# Fitting a nanobody to ribonuclease VapC

A lysine stands out on one helix of ribonuclease VapC from unclassified Chloroflexota, offering a binder both a charged tip and a long carbon stem. Around it on this target lie acidic side chains, hydrophobic patches and a nearby loop. Here we follow side-chain swaps in a nanobody facing that site. All structures and binding effects come from computation, not measurement.

Target sequence: MAQVSFLLDTDILVDWLHGRPWTKELLRAKNTNLYCSSVTRKELLSKPGLRDRERRRVLSLMRHMRVLVVDQGIAAATSELLAKYASHSLQVEDALIAATAWQKKLPLLTRNRKHYEFIAEITLADLP

Starting nanobody: EVQLVESGGGLVQPGGSLRLSCTTSTSFDSIILIGWYRQAPGKQRELVASITDDGVAIYADSMKGRFTISRDNARNTVFLEMNNLTTEDTAVYYCNALTPEDIRLSENYWGQGTQVTVSS

Predicted complex (target, then binder):
């Protein structure tokens, strides 16, 4: 049984919330496991002016995936990536996402490939 | 929109210690990441330490074991304890907070900086 797993960056979740057609196939695919970072969850739920209906849609989306917390292993990996890729101006939030993908051995799905393409420790997934 | 006020900088001898404080104008509930950066003359601004809303600390590798970041949620304050300081720690230290502004956009807010000078 082949299982496919992805770590989803914020922009992918935003596309889903906006009803982009390709995201429906991702969420309906059998044998696909979806993950996101607790940082991404915080980002979506802490938006200023978030109304109850929007909050409910975010929470409903989160039921389709597992939310991964930033643990000490991911924090240490984040520090390693920031040091290694200082010359690329790697930002802490991006390093946290990359470190999560690295430590959990998950391909990262994102439209912001330029933010991550230089990071050898991770694999960027192709968009469907 | 988010104001950050640093304090606790100053002049200290090598081997000494300092505690920096940063108070925010907003609750930590609306902050994704908060922490400290520094910039020495002629160098780029670099991470010192950052902390998540769950309390997990991220340190630059060069700061391990000497610096400790912590937060007091009730007082909207983050601290940096710096021990065994050397002249290479001389820099302006900036508080930084990452907050969501838009569904796709988060903004970095910066304090004005506090000078730390380590000299004999």
């Amino acid at each position: 049984m082949a299982q496919v797993s992805f770590l989803l960056d914020t922009d992918i979740l935003v596309d889903w919330l906006h009803g982009r057609p390709w995201t429906k196939e991702l969420l309906r695919a059998k044998n696909t496991n979806l993950y996101c970072s607790s940082v991404t969850r915080k980002e979506l739920l802490s938006k200023p002016g978030l109304r109850d209906r929007e909050r409910r849609r975010v929470l409903s989306l989160m039921r389709h995936m597992r939310v991964l917390v930033v643990d000490q292993g991911i924090a240490a990996a984040t520090s390693e990536l920031l040091a290694k890729y200082a010359s690329h101006s790697l930002q802490v939030e991006d390093a946290l996402i990359a470190a999560t993908a690295w430590q959990k051995k998950l391909p990262l799905l994102t439209r912001n490939r330029k933010h991550y393409e230089f990071i050898a420790e991770i694999t960027l997934a192709d968009l469907p | 929109e988010v104001q950050l006020v640093e304090s606790g900088g100053g002049l200290v001898q090598p081997g000494g210690s300092l505690r920096l404080s940063c108070t925010t104008s907003t609750s930590f509930d609306s902050i994704i990441l908060i922490g400290w950066y520094r910039q020495a003359p002629g160098k780029q601004r670099e991470l010192v330490a950052s902390i998540t809303d769950d309390g997990v600390a991220i340190y630059a590798d060069s700061m391990k074991g000497r610096f400790t970041i912590s937060r007091d949620n009730a007082r909207n304050t983050v601290f940096l304890e710096m021990n065994n300081l050397t002249t290479e720690d001389t820099a302006v230290y900036y508080c930084n907070a990452l907050t969501p502004e838009d569904i796709r956009l988060s903004e970095n807010y910066w304090g004005q900086g506090t000078q730390v000078t380590v000299s004999s």

Numbering runs sequentially along each chain, with no antibody scheme. At the start, the nanobody's CDR1 loop meets target Lys42, Glu43 and the area around Val92. CDR2 reaches target Lys42 and the stretch from Val70 to Ser79, while CDR3 spans target Val14, Lys47 and Glu93.

## The CDR2 strand and its neighbouring loops

What Asp29Ser + Ile58Thr + Tyr59Phe does, in the prediction, is sharply reduce binding. Originally, binder Ile58 rests against target Ala75, Thr78 and Leu96, while the backbones of binder Asp29 and Tyr59 hydrogen-bond to target Lys42 and Ser79. The variant has no reliable pose, so its contacts are unknown. A smaller, more polar threonine may suit that largely hydrophobic patch poorly, but no swap is isolated. The start remains the best design so far.

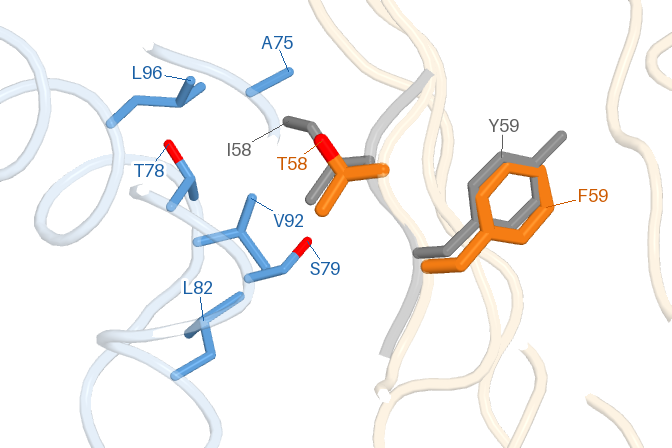
Ile58Thr and Tyr59Phe overlaid on the earlier pose, with old side chains gray, new ones orange, and target residues including Ala75, Thr78 and Ser79 blue. Only one of the repeated predictions is pictured each time, with dashes for its possible hydrogen bonds; the description keeps to bonds found in a majority of the models.

Against the best design so far, Tyr59Thr + Pro100Phe likely loses heavily on predicted binding. Binder Thr59 keeps the bond to target Ser79, as a backbone contact can. Binder Pro100 lies against target Ser46 and Lys47, whereas phenylalanine meets Glu43 and Lys47, and binder Ser106 loses its hydrogen bond to target Glu43. Trading a rigid proline for a bulky aromatic may disturb CDR3.

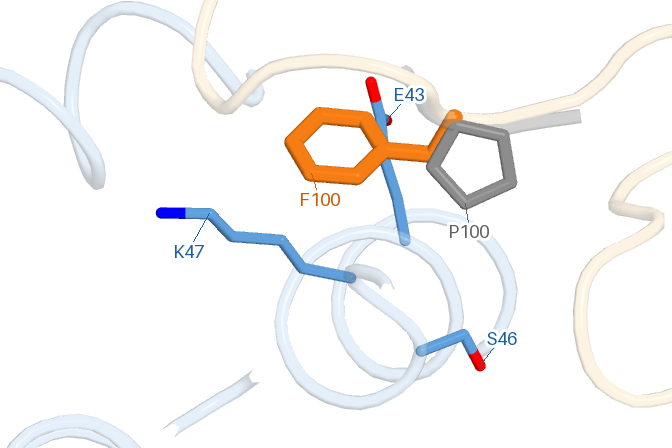
Pro100Phe beside target Glu43, Ser46 and Lys47.

Computed for Asp29Ser + Ile31Gln + Arg104Leu: weaker binding to the target. Binder position 29 keeps its backbone bond to target Lys42, which position 31 only grazes before and after. Binder Leu104 still touches target Val14 and removes a positive charge near target Arg111. That looks helpful on paper, so the contacts do not explain the loss.

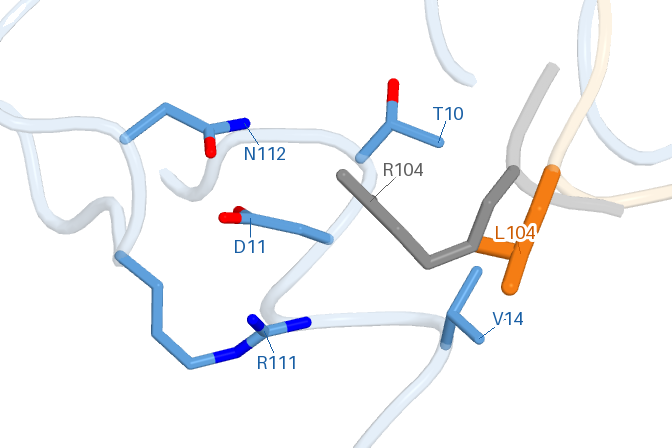
Arg104Leu near target Asp11, Val14 and Arg111.

What Asp53Glu + Ile58Thr does is greatly weaken modelled binding. Binder Asp53 starts with a salt bridge to target Lys42, and Ile58 covers the patch around target Ala75. No dependable pose emerges after the swaps. Glutamate keeps the charge but lengthens the side chain, and could contribute, though the recurrence of Ile58Thr makes threonine the stronger suspect.

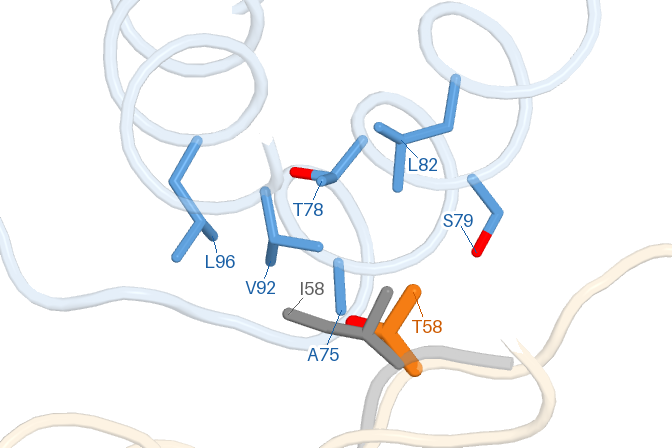
Ile58Thr overlaid on the earlier pose, near target Ala75, Thr78 and Leu96.

Against the starting design, Leu33Ile + Ile58Thr + Pro100Val + Ile103Leu is predicted to lose by a wide margin. The swaps alter binder residues that touch target Val92, Ala75, Lys47 and Val14, respectively, and the variant cannot be placed with confidence. Three designs with Ile58Thr now share that fate, suggesting that the target needs a substantial hydrophobic side chain there. None of the swaps so far is kept.

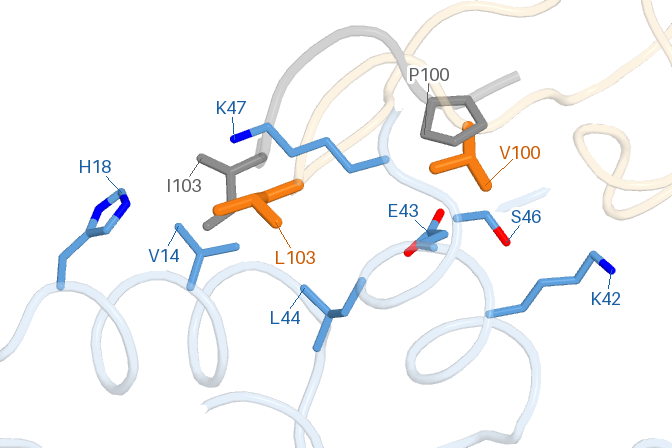
Ile103Leu and Pro100Val with target Val14, Ser46 and Lys47.

## CDR3 and CDR1 along the charged rim

Computed for Glu101Thr + Arg104Lys: tighter binding to the target. Binder Glu101 only brushes target Pro48, and threonine brushes both Lys47 and Pro48. Binder Lys104, like arginine, leans on target Val14 and sits near the positive Arg111. Such similar contacts leave the gain unexplained, and neither swap can take sole credit. Both are carried forward.

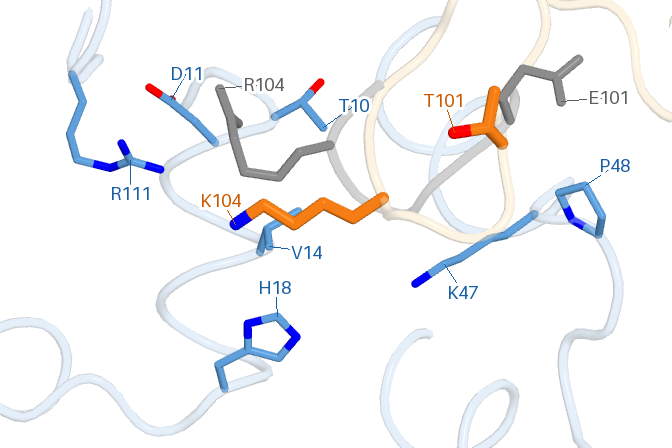
Arg104Lys and Glu101Thr with target Val14, Lys47, Pro48 and Arg111.

What Phe28Met + Asp29Asn does, basically, is leave predicted binding as it was. Binder position 28 gives up a faint contact with target Lys42. The backbone of binder Asp29 bonds to target Lys42 and Ser46 in the best design so far, and asparagine retains only the first. Meanwhile, binder Leu105 gains contact with target Thr10. These small changes may offset one another, and the swaps are dropped.

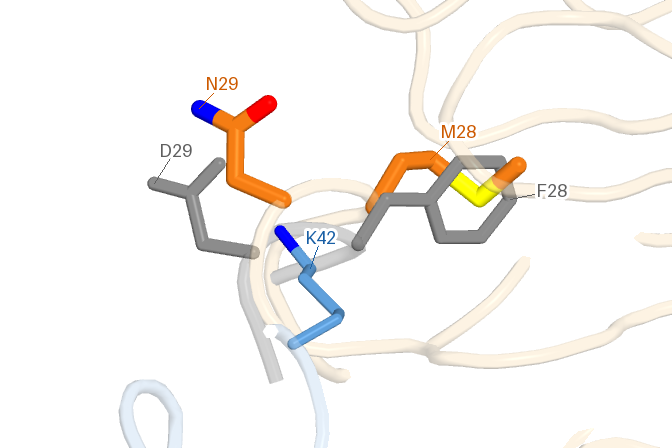
Asp29Asn and Phe28Met beside target Lys42.

## Around target Val70 and Glu93

Against the best design so far, Leu33Ile + Thr52Val + Asp54Asn likely wins on computed binding. Binder position 33 shifts from target Glu93 and Leu96 to Val92 and Glu93. Binder Thr52 scarcely reaches target Leu96, but valine, with a methyl in place of the hydroxyl, settles against target Val70. Binder Asn54 hydrogen-bonds to that valine's backbone, where aspartate only skimmed target Ser38. Better hydrophobic packing plausibly outweighs the loss of the salt bridge from binder Asp53 to target Lys42. All three swaps are kept.

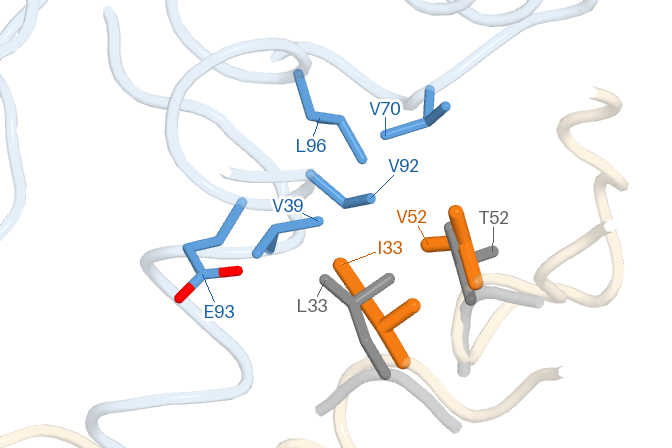
Leu33Ile and Thr52Val among target Val70, Val92, Glu93 and Leu96.

Computed for Leu98Asn + Asp102Arg: essentially unaltered binding. Binder Leu98 presses against target Glu93, and asparagine offers that acid a hydrogen bond instead. Binder Arg102 makes fuller contact with target Pro48 than aspartate does, but brings its positive charge near target Arg51. Gains and costs may cancel, and the best design so far stands.

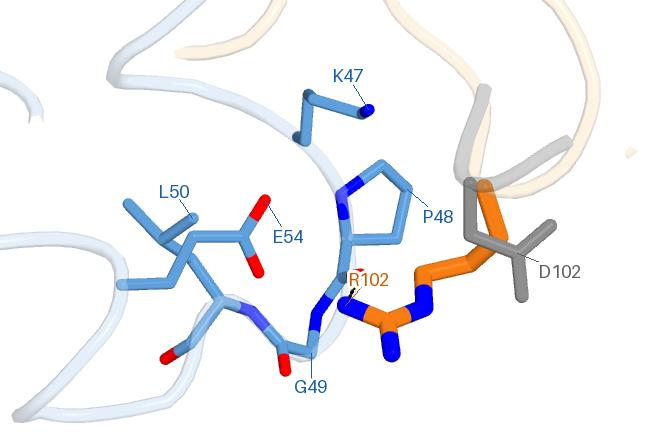
Asp102Arg beside target Lys47, Pro48 and Glu54.

## The flanks of target Glu43

What Ile31Ser + Ile32Val + Ile58Pro + Leu105Ile does is cut expected binding severely. Beforehand, binder Ile31 grazes target Lys42, Ile32 meets target Val39 and Glu43, Ile58 covers target Ala75 and Thr78, and Leu105 touches target Thr10 and Val14. Afterwards there is no trustworthy pose. Proline lacks a backbone NH and often disrupts strands, making Ile58Pro a plausible cause, though the other swaps may share the blame.

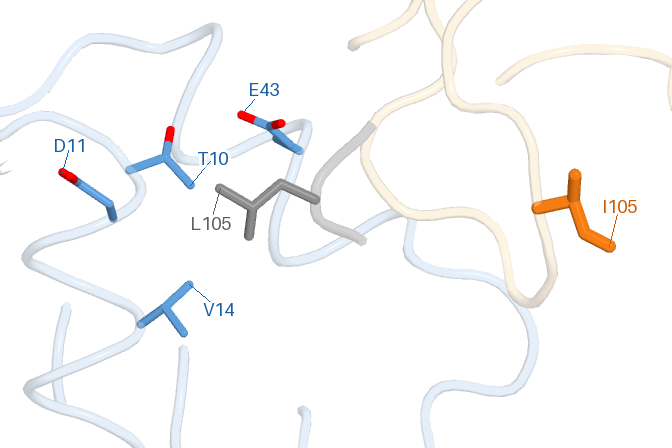
Leu105Ile overlaid on the earlier pose, near target Thr10, Val14 and Glu43.

Against the best design so far, Tyr59Arg + Ser106Pro + Asn108Ser is predicted to lose badly. Binder Arg59 retains the backbone bond to target Ser79. However, binder Pro106 merely touches target Glu43 where serine made a hydrogen bond, and the shorter Ser108 loses asparagine's bond to target Glu93. Binder Ile33, Leu47 and Leu105 also shed contacts. Taking hydrogen-bond donors away from both target glutamates may be part of the cost.

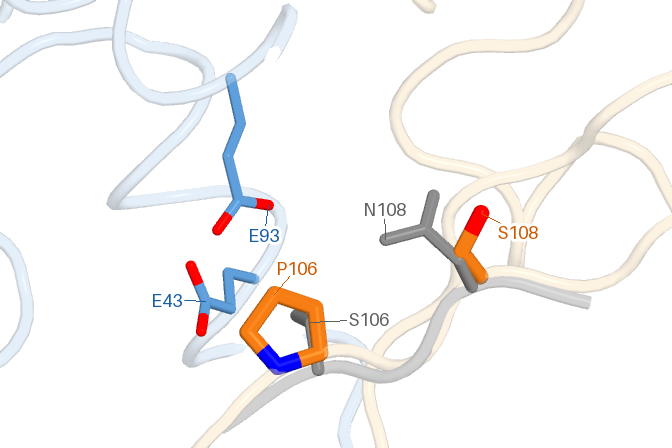
Ser106Pro and Asn108Ser with target Glu43 and Glu93.

## CDR2 from target Val70 to Ser79

Computed for Ile34Leu + Asn54Asp + Thr101Ser + Asp102Val: about the same binding. Binder position 34 has no lasting target contact either way, position 101 stays peripheral, and Val102 rests on target Pro48. Binder Asp54 keeps the bond to the target Val70 backbone and adds one to Ser38. Target Lys42 gains backbone partners and its salt bridge, but binder Ile32 leaves target Val39 and binder Ser106 loses its bond to target Glu43. The exchange appears even, and nothing is carried forward.

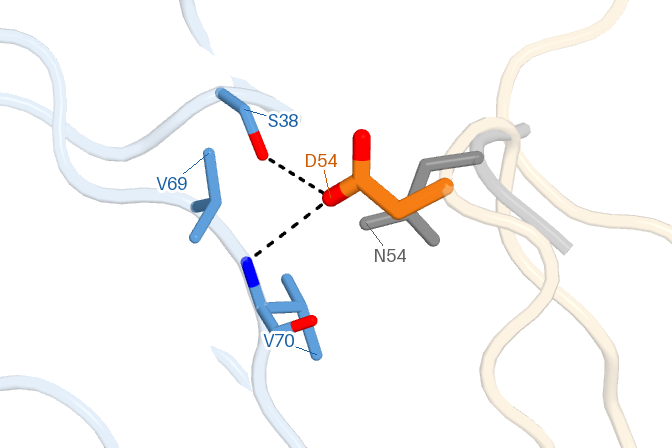
Asn54Asp beside target Ser38, Val69 and Val70.

What Val52Ile + Asn54Asp + Ile58Gln + Leu105Trp does is reduce modelled binding drastically. The original binder residues engage target Val70 (from positions 52 and 54), Ala75 and Thr78 (from 58), and Thr10 and Val14 (from 105). The variant's placement is too uncertain to read new contacts. A polar glutamine at 58 fits the earlier trouble with threonine, although extra bulk at 52 or 105 could also matter.

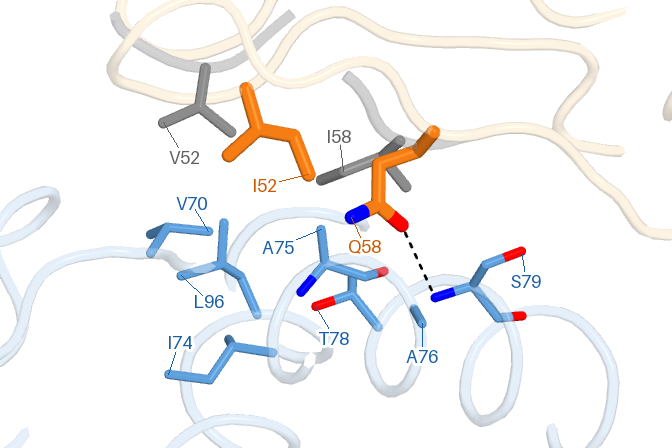
Ile58Gln and Val52Ile overlaid on the earlier pose, near target Val70, Ala75 and Thr78.

Against the best design so far, Ile33Leu + Ile58Trp + Tyr59Gln likely loses on predicted binding. Binder Trp58 keeps target Ala75 and Thr78 and adds Ser79 and Leu96, while binder Gln59 preserves the backbone bond. Yet binder Leu33 loses target Glu93, and binder Val56 moves from target Val70 to Gln72. This milder loss suggests that the patch tolerates a large hydrophobic ring better than a polar group or proline, though wider contact does not ensure a better design.

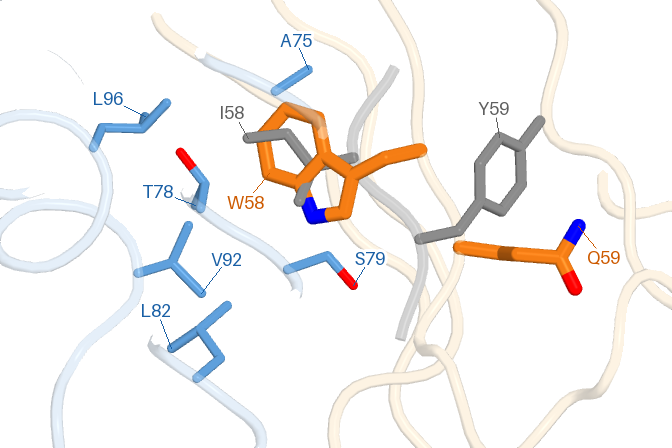
Ile58Trp and Tyr59Gln with target Ala75, Thr78, Ser79 and Leu96.

## The target loop at Lys47 and Pro48

Computed for Ile32Leu + Leu98Asn + Asp102Arg + Ile103Gly: tighter binding to the target. Binder position 32 trades target Val39 for Lys42 while keeping Glu43, and binder Asn98 adds a hydrogen bond to its contact with target Glu93. Binder Arg102, replacing a marginal aspartate, bonds to the target Pro48 backbone and forms a salt bridge with target Glu54. Binder Ile103 has no stable contact, but Gly103 and Thr101 now both bond to target Lys47 through their backbones.

Leu98Asn + Asp102Arg alone ties on this same background, so the gain depends on adding Ile32Leu, Ile103Gly or both. Glycine's flexibility may let CDR3 settle closer to the target loop. All four swaps are kept.

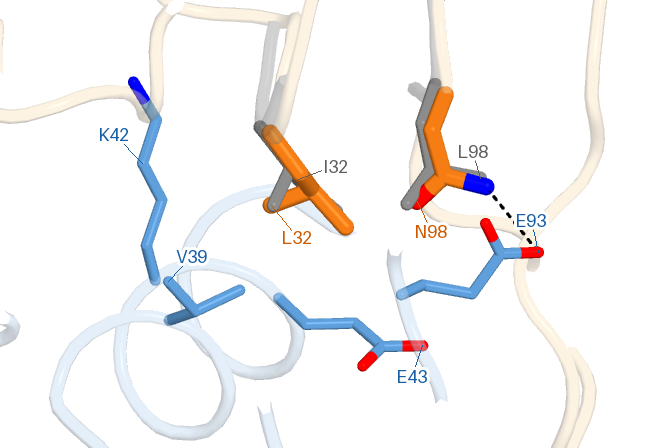
Ile32Leu and Leu98Asn among target Val39, Lys42, Glu43 and Glu93.

What Ala57Ser + Tyr59Phe + Arg102Gln does, basically, is leave computed binding unchanged. Binder position 57 stays at the fringe near target Ala75, and Phe59 holds the backbone bond to target Ser79. Binder Gln102 still touches target Pro48 but loses both the hydrogen bond and the salt bridge, while binder Leu32 picks up target Val39. The tie suggests that arginine's polar contacts are dispensable or compensated here. These swaps are not kept.

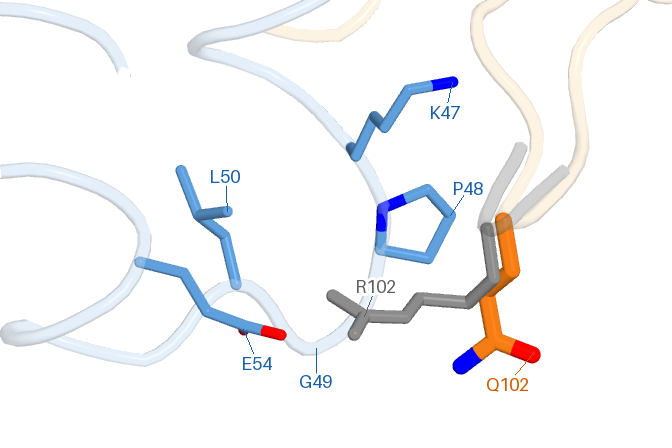
Arg102Gln beside target Lys47, Pro48 and Glu54.

## The whole interface

The best design overall carries Ile32Leu + Leu33Ile + Thr52Val + Asp54Asn + Leu98Asn + Glu101Thr + Asp102Arg + Ile103Gly + Arg104Lys. It has a confidently modelled interface and is predicted to bind far better than the start.

Its sequence: EVQLVESGGGLVQPGGSLRLSCTTSTSFDSILIIGWYRQAPGKQRELVASIVDNGVAIYADSMKGRFTISRDNARNTVFLEMNNLTTEDTAVYYCNANTPTRGKLSENYWGQGTQVTVSS

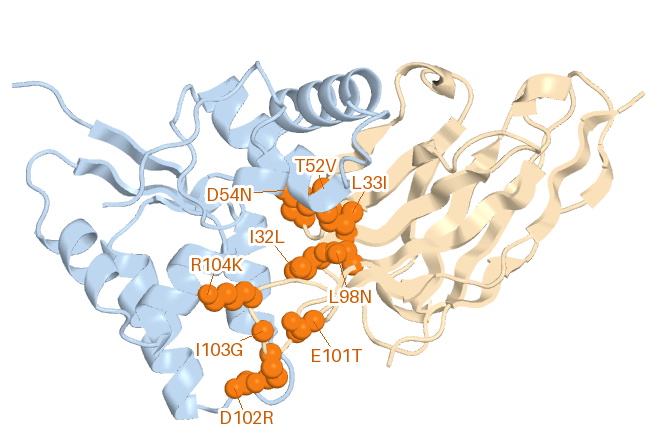
The whole final complex, with the target pale blue, the binder pale orange and side chains that differ from the start as orange spheres.

The predictions favor moderately sized hydrophobic side chains over target Val70, Ala75, Thr78, Val92 and Leu96, supplied by binder Ile33, Val52, Val56 and especially Ile58. Every design that replaces Ile58 fares worse, although always alongside other swaps. Binder position 59 bonds through its backbone, yet phenylalanine is the only replacement found in a design that holds level, so an aromatic is the safer choice.

On the polar side, the predictions favor CDR1 backbone bonds to target Lys42 with binder Leu32 alongside, and donors such as binder Asn98 and Asn108 facing target Glu93. Binder position 54 can reach the target Val70 backbone as asparagine or aspartate. In CDR3, the favored combination has Pro100 and Gly103 against target Lys47, and Lys104 near target Asp11 and Asp15, while position 102 accepts varied side chains. Since these swaps come in groups, their individual worth remains an inference. The predictions argue most against polar residues or proline at binder position 58, and more tentatively against replacing Pro100 or changing Ser106 and Asn108 together.